The target is a nitroreductase family deazaflavin-dependent oxidoreductase from Actinomycetota.

Target sequence: MHHCSASSEGVAVHGLTREQTLAVNANVIETFRANGGEMPEGHPLHGNPTLLVTMSGARSGRTLTSPLSYTPDDDAFIVMASAGGSPTLPAWAHNLRANPEVILEVGAETFPAHAEETVGSDRDRAFELMTNSLPRFADYQASVERLIPLFRLHRR

Starting minibinder: MSEEEEKVLKEVFEILKSPSVETFRKVADKLLKALEKGEINVKEKFENPNVKKLLKEIKDEKDPEIRKMLAAELLIIIFEMSQNNLEE

Predicted structure:
Amino acid sequence: MHHCSASSEGVAVHGLTREQTLAVNANVIETFRANGGEMPEGHPLHGNPTLLVTMSGARSGRTLTSPLSYTPDDDAFIVMASAGGSPTLPAWAHNLRANPEVILEVGAETFPAHAEETVGSDRDRAFELMTNSLPRFADYQASVERLIPLFRLHRR
Amino acid sequence: MSEEEEKVLKEVFEILKSPSVETFRKVADKLLKALEKGEINVKEKFENPNVKKLLKEIKDEKDPEIRKMLAAELLIIIFEMSQNNLEE
Repeated sequence: MHHCSASSEGVAVHGLTREQTLAVNANVIETFRANGGEMPEGHPLHGNPTLLVTMSGARSGRTLTSPLSYTPDDDAFIVMASAGGSPTLPAWAHNLRANPEVILEVGAETFPAHAEETVGSDRDRAFELMTNSLPRFADYQASVERLIPLFRLHRR
Repeated sequence: MSEEEEKVLKEVFEILKSPSVETFRKVADKLLKALEKGEINVKEKFENPNVKKLLKEIKDEKDPEIRKMLAAELLIIIFEMSQNNLEE
């Protein structure tokens, strides 16, 4: 029997529950916006390049905002759908595939953007940029059988 | 999962219900203490190899400031893993 708490079946093995994830995302979003797009010293995400992406849900159609790690590529932003090295694709990647017109918040700027899934040699270049900037992402790719997608988010 | 692991994880998740900078610090401290006491079995209960690797690095690291940095990385990975809990 998997047990963490009354709400906990499967949670500890795969990270936070849905409710906990929503609460943490809300805190990260609030902190991001209050600090001009940076996490304060002492925050676990301090020094981790973070953007906010606001999307339409692929199934629900609801507006959803997710904080994601990124690396810049000229005027665009690279994100990687690793979910920490999980074997399945995160919901936000499904949302970008279905609804690629999004709103980004990067630093103190808010603007519309288009999500392009990189393929072939373009993916290889995006992966190199991402893993050079954030080395843990190379470990994520090495730990799963799936080829982890990378998206380039283009300012419109 | 043992009774000790379940208790530690329940306490961690209760703290995370009200996430803040202080909350993340409390979670990191609690996980480190549980690892030191052997209350979490890293080989059996964490199926993500990146989480297992970090827990071993934290256990082996003697410098308290480096251990805090590794605990922050662990929280980042847990946060990133949990993105699968949000539905489309």

All structures and binding effects here are computed predictions, not experimental measurements.

The first variant changes the binder from L to F at position 75 and from E to K at position 87. L75, in helix 5, rests against target P44, while E87, in the tail, only grazes target L64 and A91. The pair is predicted to bind far better and becomes the working design. F75 reaches target V24 as well as P44, and K87 lies against target A91 and hydrogen bonds through its backbone to target R18. The larger ring plausibly fills a hydrophobic patch, but the whole binder also shifts, giving helix 2 new contacts with target V24, N27 and H43, so neither mutation can take sole credit.

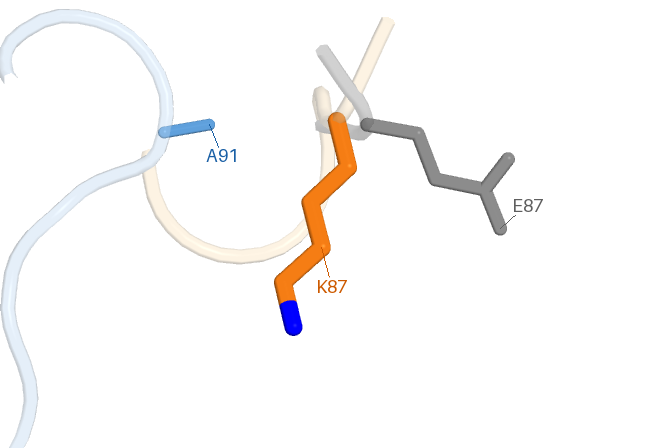
E to K at position 87 beside target A91, with the old side chain gray, the new one orange and the target blue. Each close-up shows one of several predicted models, with close polar atoms joined by dashes; some don't hold up in repeat predictions, and the text doesn't count them.

Next comes K to L at position 45, in helix 3, where the lysine touches target H14 and G15. This variant is predicted to bind better, and the mutation is carried forward. L45 touches only G15, while binder N41 and E44 settle against target G15 and H14, respectively. A shorter, uncharged side chain may let this stretch sit more snugly along the target loop.

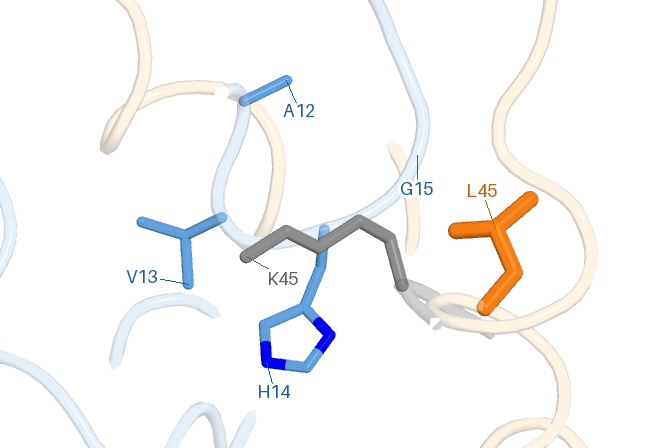
K to L at position 45, with target A12 through G15.

The neighboring mutation, E to D at position 44, shortens a residue that leans on target H14 and hydrogen bonds to its backbone. Predicted binding is about the same, so the working design keeps E44. The aspartate still touches H14 but loses the hydrogen bond, suggesting that this bond alone contributes little.

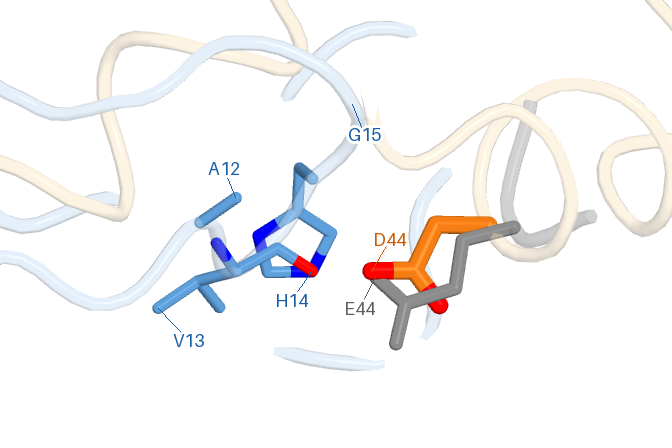
E to D at position 44, near target V13, H14 and G15.

F to L at position 24 is then paired with N to S at position 85. F24, in helix 2, lies against target H43 and P44. N85, late in helix 5, touches target T17 and hydrogen bonds with target L16, R18 and T21. The result is predicted to bind worse and is dropped. L24 trades P44 for target N27, and S85 is left with only glancing contacts. Either smaller side chain could be responsible.

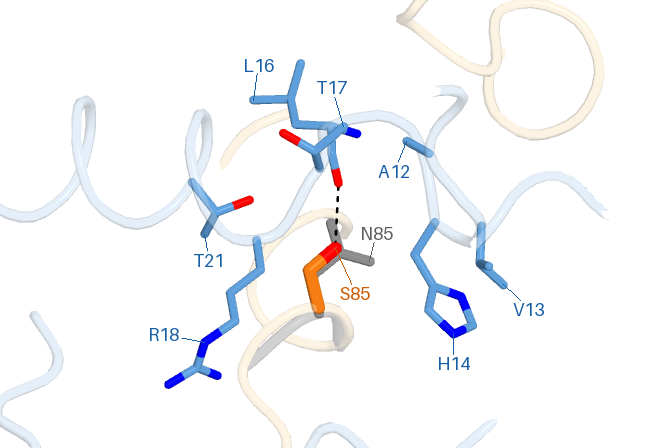
N to S at position 85, among target H14, L16, T17, R18 and T21.

Another variant combines I to T at position 40 with E to G at position 88. I40 is a loop residue touching target L16. The terminal E88 forms a salt bridge with target R18, hydrogen bonds with target R59 and S60, and touches target L64. This combination is predicted to bind worse, and neither mutation is kept. T40 has no stable contact, and G88 retains only backbone hydrogen bonds. The cost could come from added polarity at position 40, a floppier terminus with no side chain, or both.

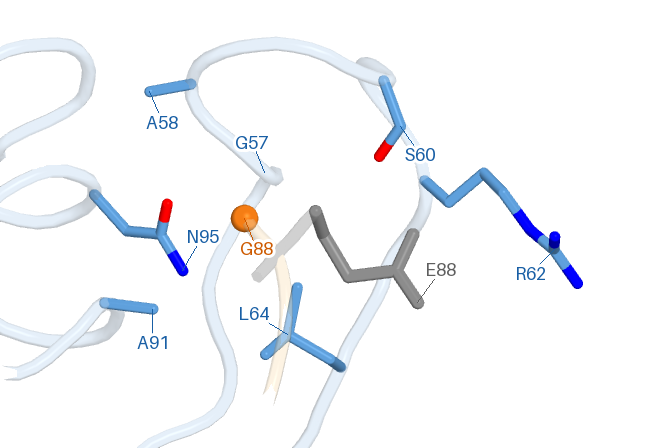
E to G at position 88, with target G57, A58, S60 and L64.

E to D at position 88 keeps the charge of the glutamate that pairs with target R18, on a shorter side chain. The variant is predicted to bind about as well as the working design, which stays as it is. D88 loses the salt bridge but hydrogen bonds to the backbone of target R59 and S60, so the bridge appears dispensable.

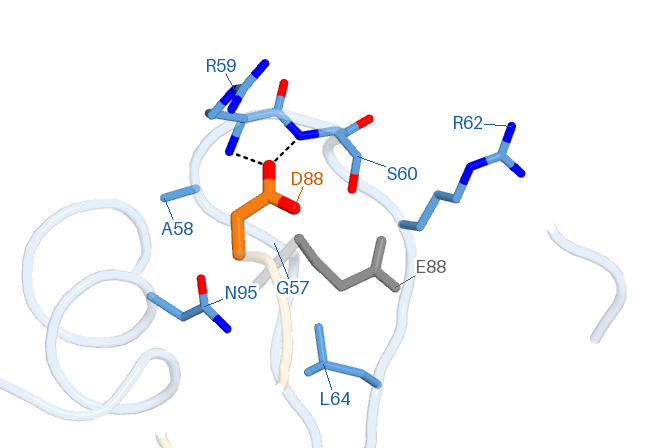
E to D at position 88, alongside target G57, R59 and S60.

In helix 2, T to S at position 23 removes a methyl group from a residue whose backbone hydrogen bonds to target N27. Predicted binding holds level, and the mutation is not adopted. Serine adds a side-chain hydrogen bond to N27, perhaps worth little more than the bonds to water it replaces.

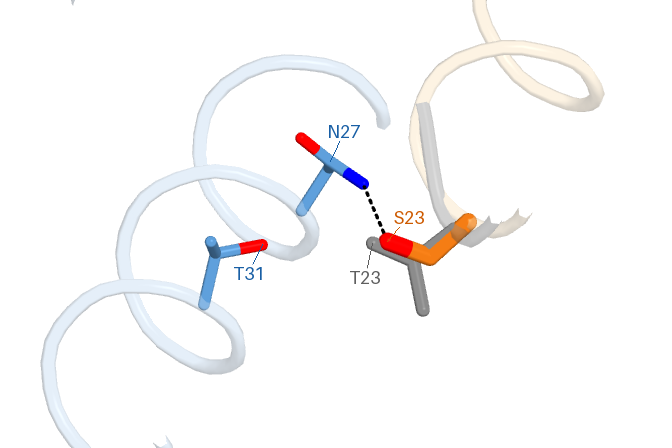
T to S at position 23, next to target N27 and T31.

Three mutations come together in helix 5: I to V at position 76, F to L at position 79 and E to D at position 80. I76 touches target L45, N48 and R136, and F79 sits among target V24, L45 and P67. E80 forms a salt bridge with target R136 and hydrogen bonds to target S69 and Y140. The variant is predicted to bind worse and is set aside. On the target, V76 now reaches only L45, L79 only V24, and D80 only A83. These sites seem to need more reach, though the hydrophobic and polar losses cannot be separated.

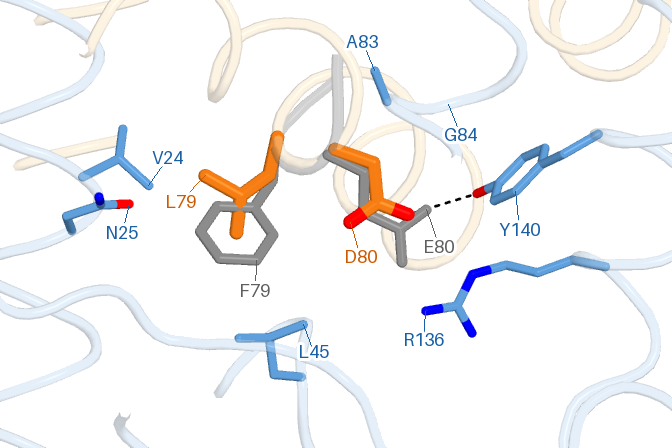
F to L at position 79 and E to D at position 80, with target V24, L45, A83, R136 and Y140.

The next variant carries I to V at position 77, Q to N at position 83 and E to M at position 88. I77 contacts target G84 and Y140, Q83 hydrogen bonds to target N25, and E88 engages target R18, R59 and S60. Predicted binding is essentially unchanged, so the working design stands. V77 keeps Y140, N83 moves to target W92, and M88 spreads over a patch including target M55, T63 and L64. New packing may offset the lost polar bonds, or these positions may simply be tolerant.

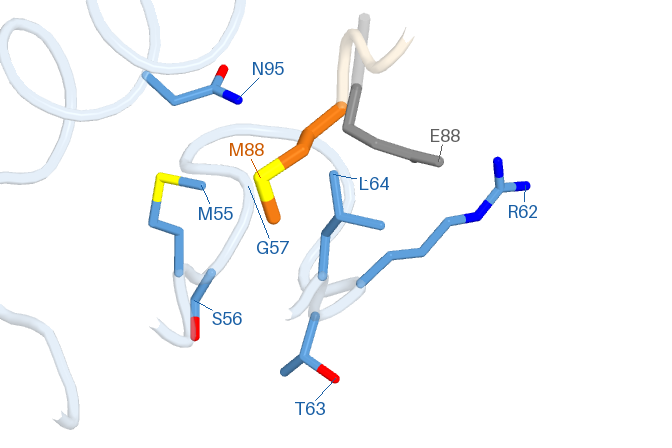
E to M at position 88, among target M55, T63, L64 and N95.

K to R at position 37, N to M at position 41 and E to K at position 44 follow. K37 has no lasting target contact, N41 pairs backbone to backbone with target G15, and E44 hydrogen bonds to the backbone of target H14. Together they are predicted to bind far worse and are discarded. R37 still makes no stable contact, M41 and K44 merely brush the target loop, and binder T23 and V27 lose their hold on target N27. Loosening this segment may disturb the seating of helix 2 as well, though no single mutation is isolated as the cause.

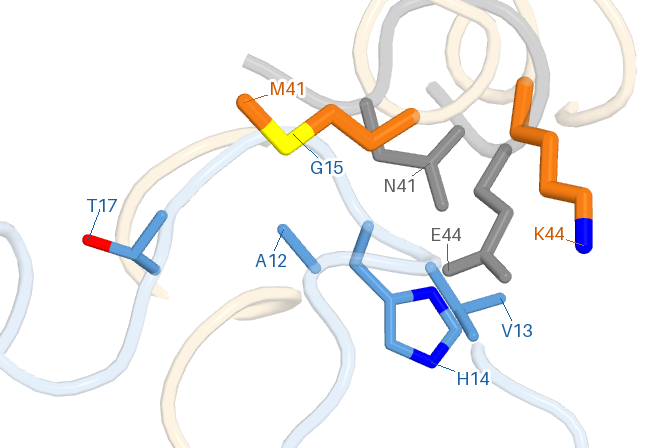
N to M at position 41 and E to K at position 44, with target A12 through G15 and T17.

I to L at position 40 and E to L at position 88 replace the residues that touch target L16 and pair with target R18, respectively. This variant is predicted to bind about equally well and is not taken forward. L40 only skims L16, while L88 lies on much the same patch as methionine did. Close contact from position 40 thus seems optional, at least with a hydrophobic residue there, although new hydrogen bonds to target V13 and H14 may compensate.

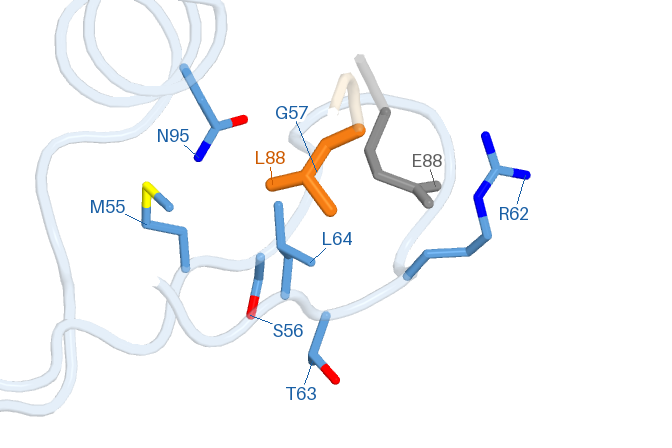
E to L at position 88, with target M55, R62, T63 and L64.

In helix 1, L to I at position 16 alters a binder residue that scarcely reaches target P44. There is no real change in predicted binding, and leucine stays. Isoleucine does rest against P44, but this extra contact apparently adds little.

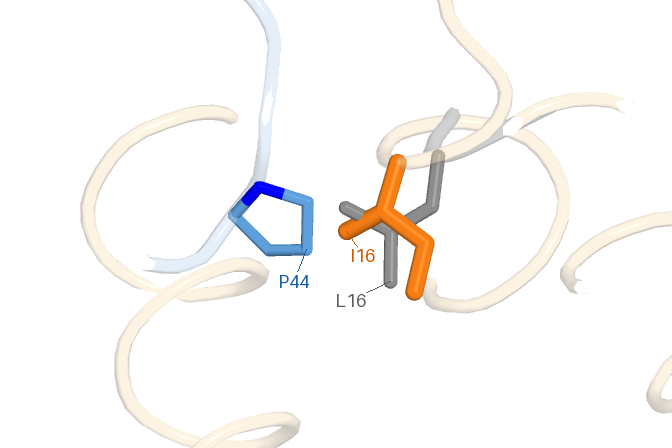
L to I at binder position 16, beside target P44.

F to L at position 24 now appears with E to D at position 80. F24 covers target H43 and P44, and E80 links target S69, R136 and Y140. The pair is predicted to bind far worse and is rejected. L24 keeps both neighbors, and D80 keeps its bonds to R136 and Y140 but loses the S69 hydrogen bond and its packing against Y140. Shorter side chains may fit both sites more loosely, though the contacts do not fully explain so large a drop.

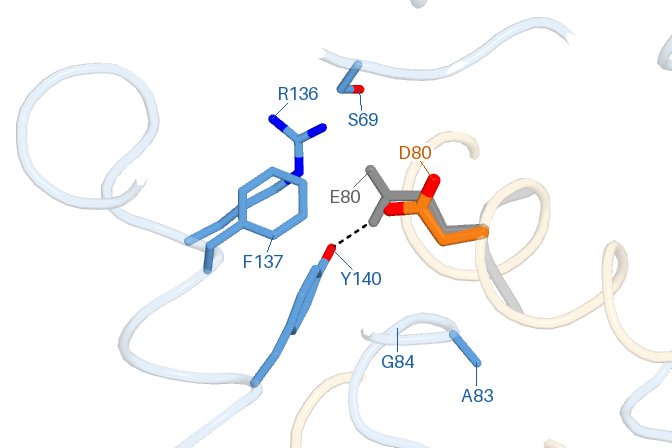
E to D at position 80, with target S69, R136, F137 and Y140.

Another variant brings together P to Y at position 19, T to S at position 23 and F to W at position 79. P19, in a loop, has no regular partner, T23 bonds through its backbone to target N27, and F79 contacts target V24, L45 and P67. This one is predicted to bind better, and all three mutations enter the working design. Y19 lies along target G42, H43 and P44, and S23 again adds a bond to N27. W79 keeps the hydrophobic contacts and hydrogen bonds to target N25, presumably through its indole NH. Since the serine alone made no difference, one or both aromatics probably supply the gain.

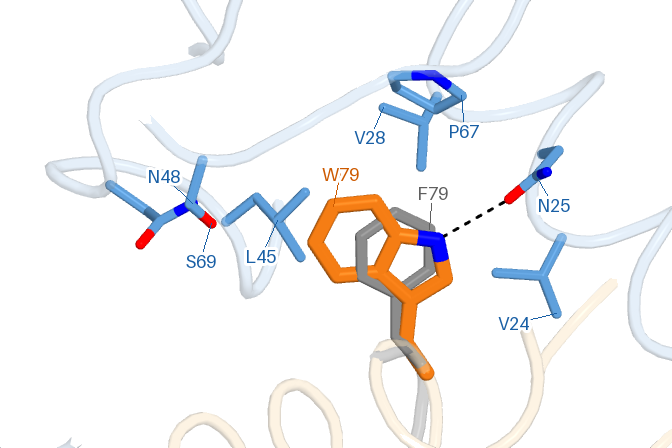
F to W at position 79, among target V24, N25, L45 and P67.

From there come W to K at position 79, L to N at position 86 and K to M at position 87. W79 occupies the site just described, L86 rests on target T21 and L22, and K87 touches target A91. The variant is predicted to bind worse, leaving the working design unchanged. K79 still lies against target V24 and L45 and bonds to the backbone of target P67, but loses N25. N86 makes only faint contacts, while M87 keeps A91. Putting charged or polar groups on two largely hydrophobic patches is a likely cost.

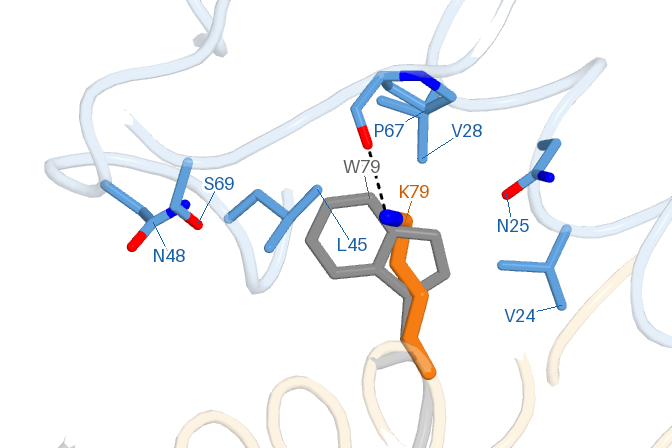
W to K at position 79, with target V24, N25, V28, L45 and P67.

Also in helix 5, I to F at position 77 is combined with S to I at position 82 and L to Q at position 86. I77 touches target G84 and Y140, S82 sits against target L16 and hydrogen bonds to target T21, and L86 covers target T21 and L22. These mutations are predicted to make the design bind worse, and none is kept. F77 has the same partners, I82 gains target V24 but loses the T21 hydrogen bonds, and Q86 hardly engages. A poorer fit along the target helix around T21 seems the likeliest explanation.

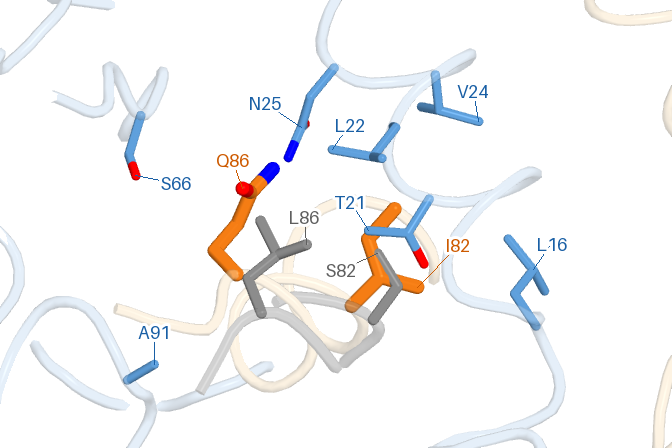
S to I at position 82 and L to Q at position 86, with target L16, T21, L22 and V24.

N to D at position 41 is paired with L to I at position 86. N41 hydrogen bonds with target A12 and G15, and L86 lies on target T21 and L22. The variant is predicted to bind about the same and is not adopted. D41 loses A12 but preserves the backbone pairing with G15, and I86 keeps both partners. These conservative swaps appear to retain what matters at each site.

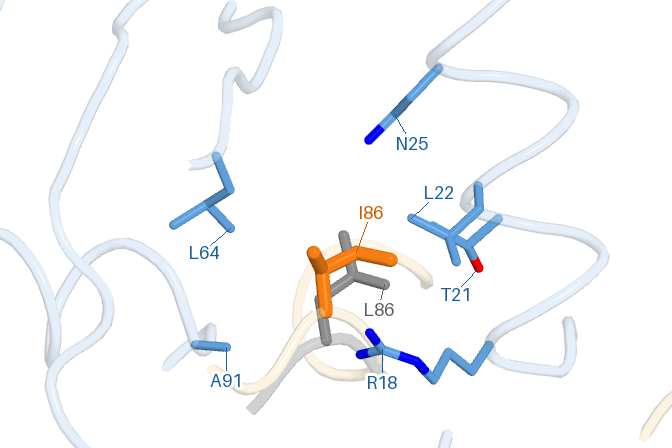
L to I at position 86, near target R18, T21, L22 and N25.

N to S at position 85 is then tried alone, replacing the asparagine that contacts target L16, T17, R18 and T21. Predicted binding stays about level, and N85 remains. Serine hydrogen bonds with target H14 and T21 and still touches R18. This points toward the loss of binder F24 as the problem in the earlier pairing, although the working design has changed since then.

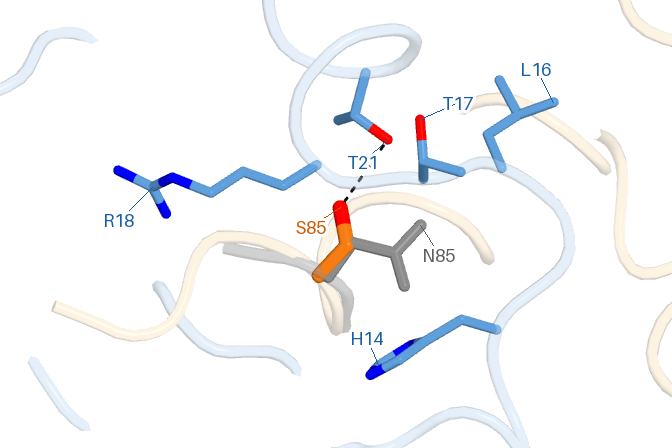
N to S at position 85, with target H14, R18 and T21.

The best design overall is predicted to bind far better than the start. It carries P to Y at position 19, T to S at position 23, K to L at position 45, L to F at position 75, F to W at position 79 and E to K at position 87.

Final sequence: MSEEEEKVLKEVFEILKSYSVESFRKVADKLLKALEKGEINVKELFENPNVKKLLKEIKDEKDPEIRKMLAAELFIIIWEMSQNNLKE

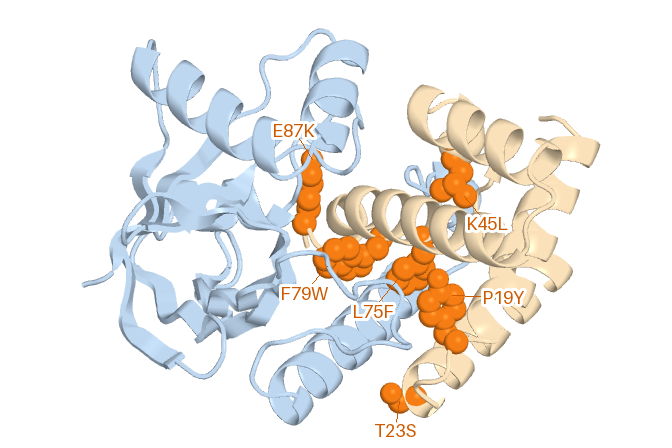
The whole final complex, with the target pale blue, the binder pale orange and the side chains that differ from the start as orange spheres.

The predictions favor a binder anchored by helix 5, with large aromatics at positions 75 and 79 covering target V24, P44, L45 and P67, and a glutamate at position 80 long enough to link target S69, R136 and Y140. Further along, they favor a small hydrogen-bonding residue at position 82 and leucine or isoleucine at position 86, facing the target helix at T21 and L22. Outside helix 5, they favor aromatics at positions 19 and 24 against the target loop from G42 to P44, leucine at position 45, and asparagine or aspartate at position 41 with its backbone paired to target G15.

Binder positions 16, 23 and 85 tolerate conservative changes, and position 88 accepts acidic or hydrophobic side chains. The predictions disfavor variants that shrink positions 24, 76, 79 or 80, put polar residues at positions 40 or 86, place lysine at position 79, or disrupt the segment from 41 to 44. Most of these preferences come from mutations made in combination, so each individual assignment remains an inference.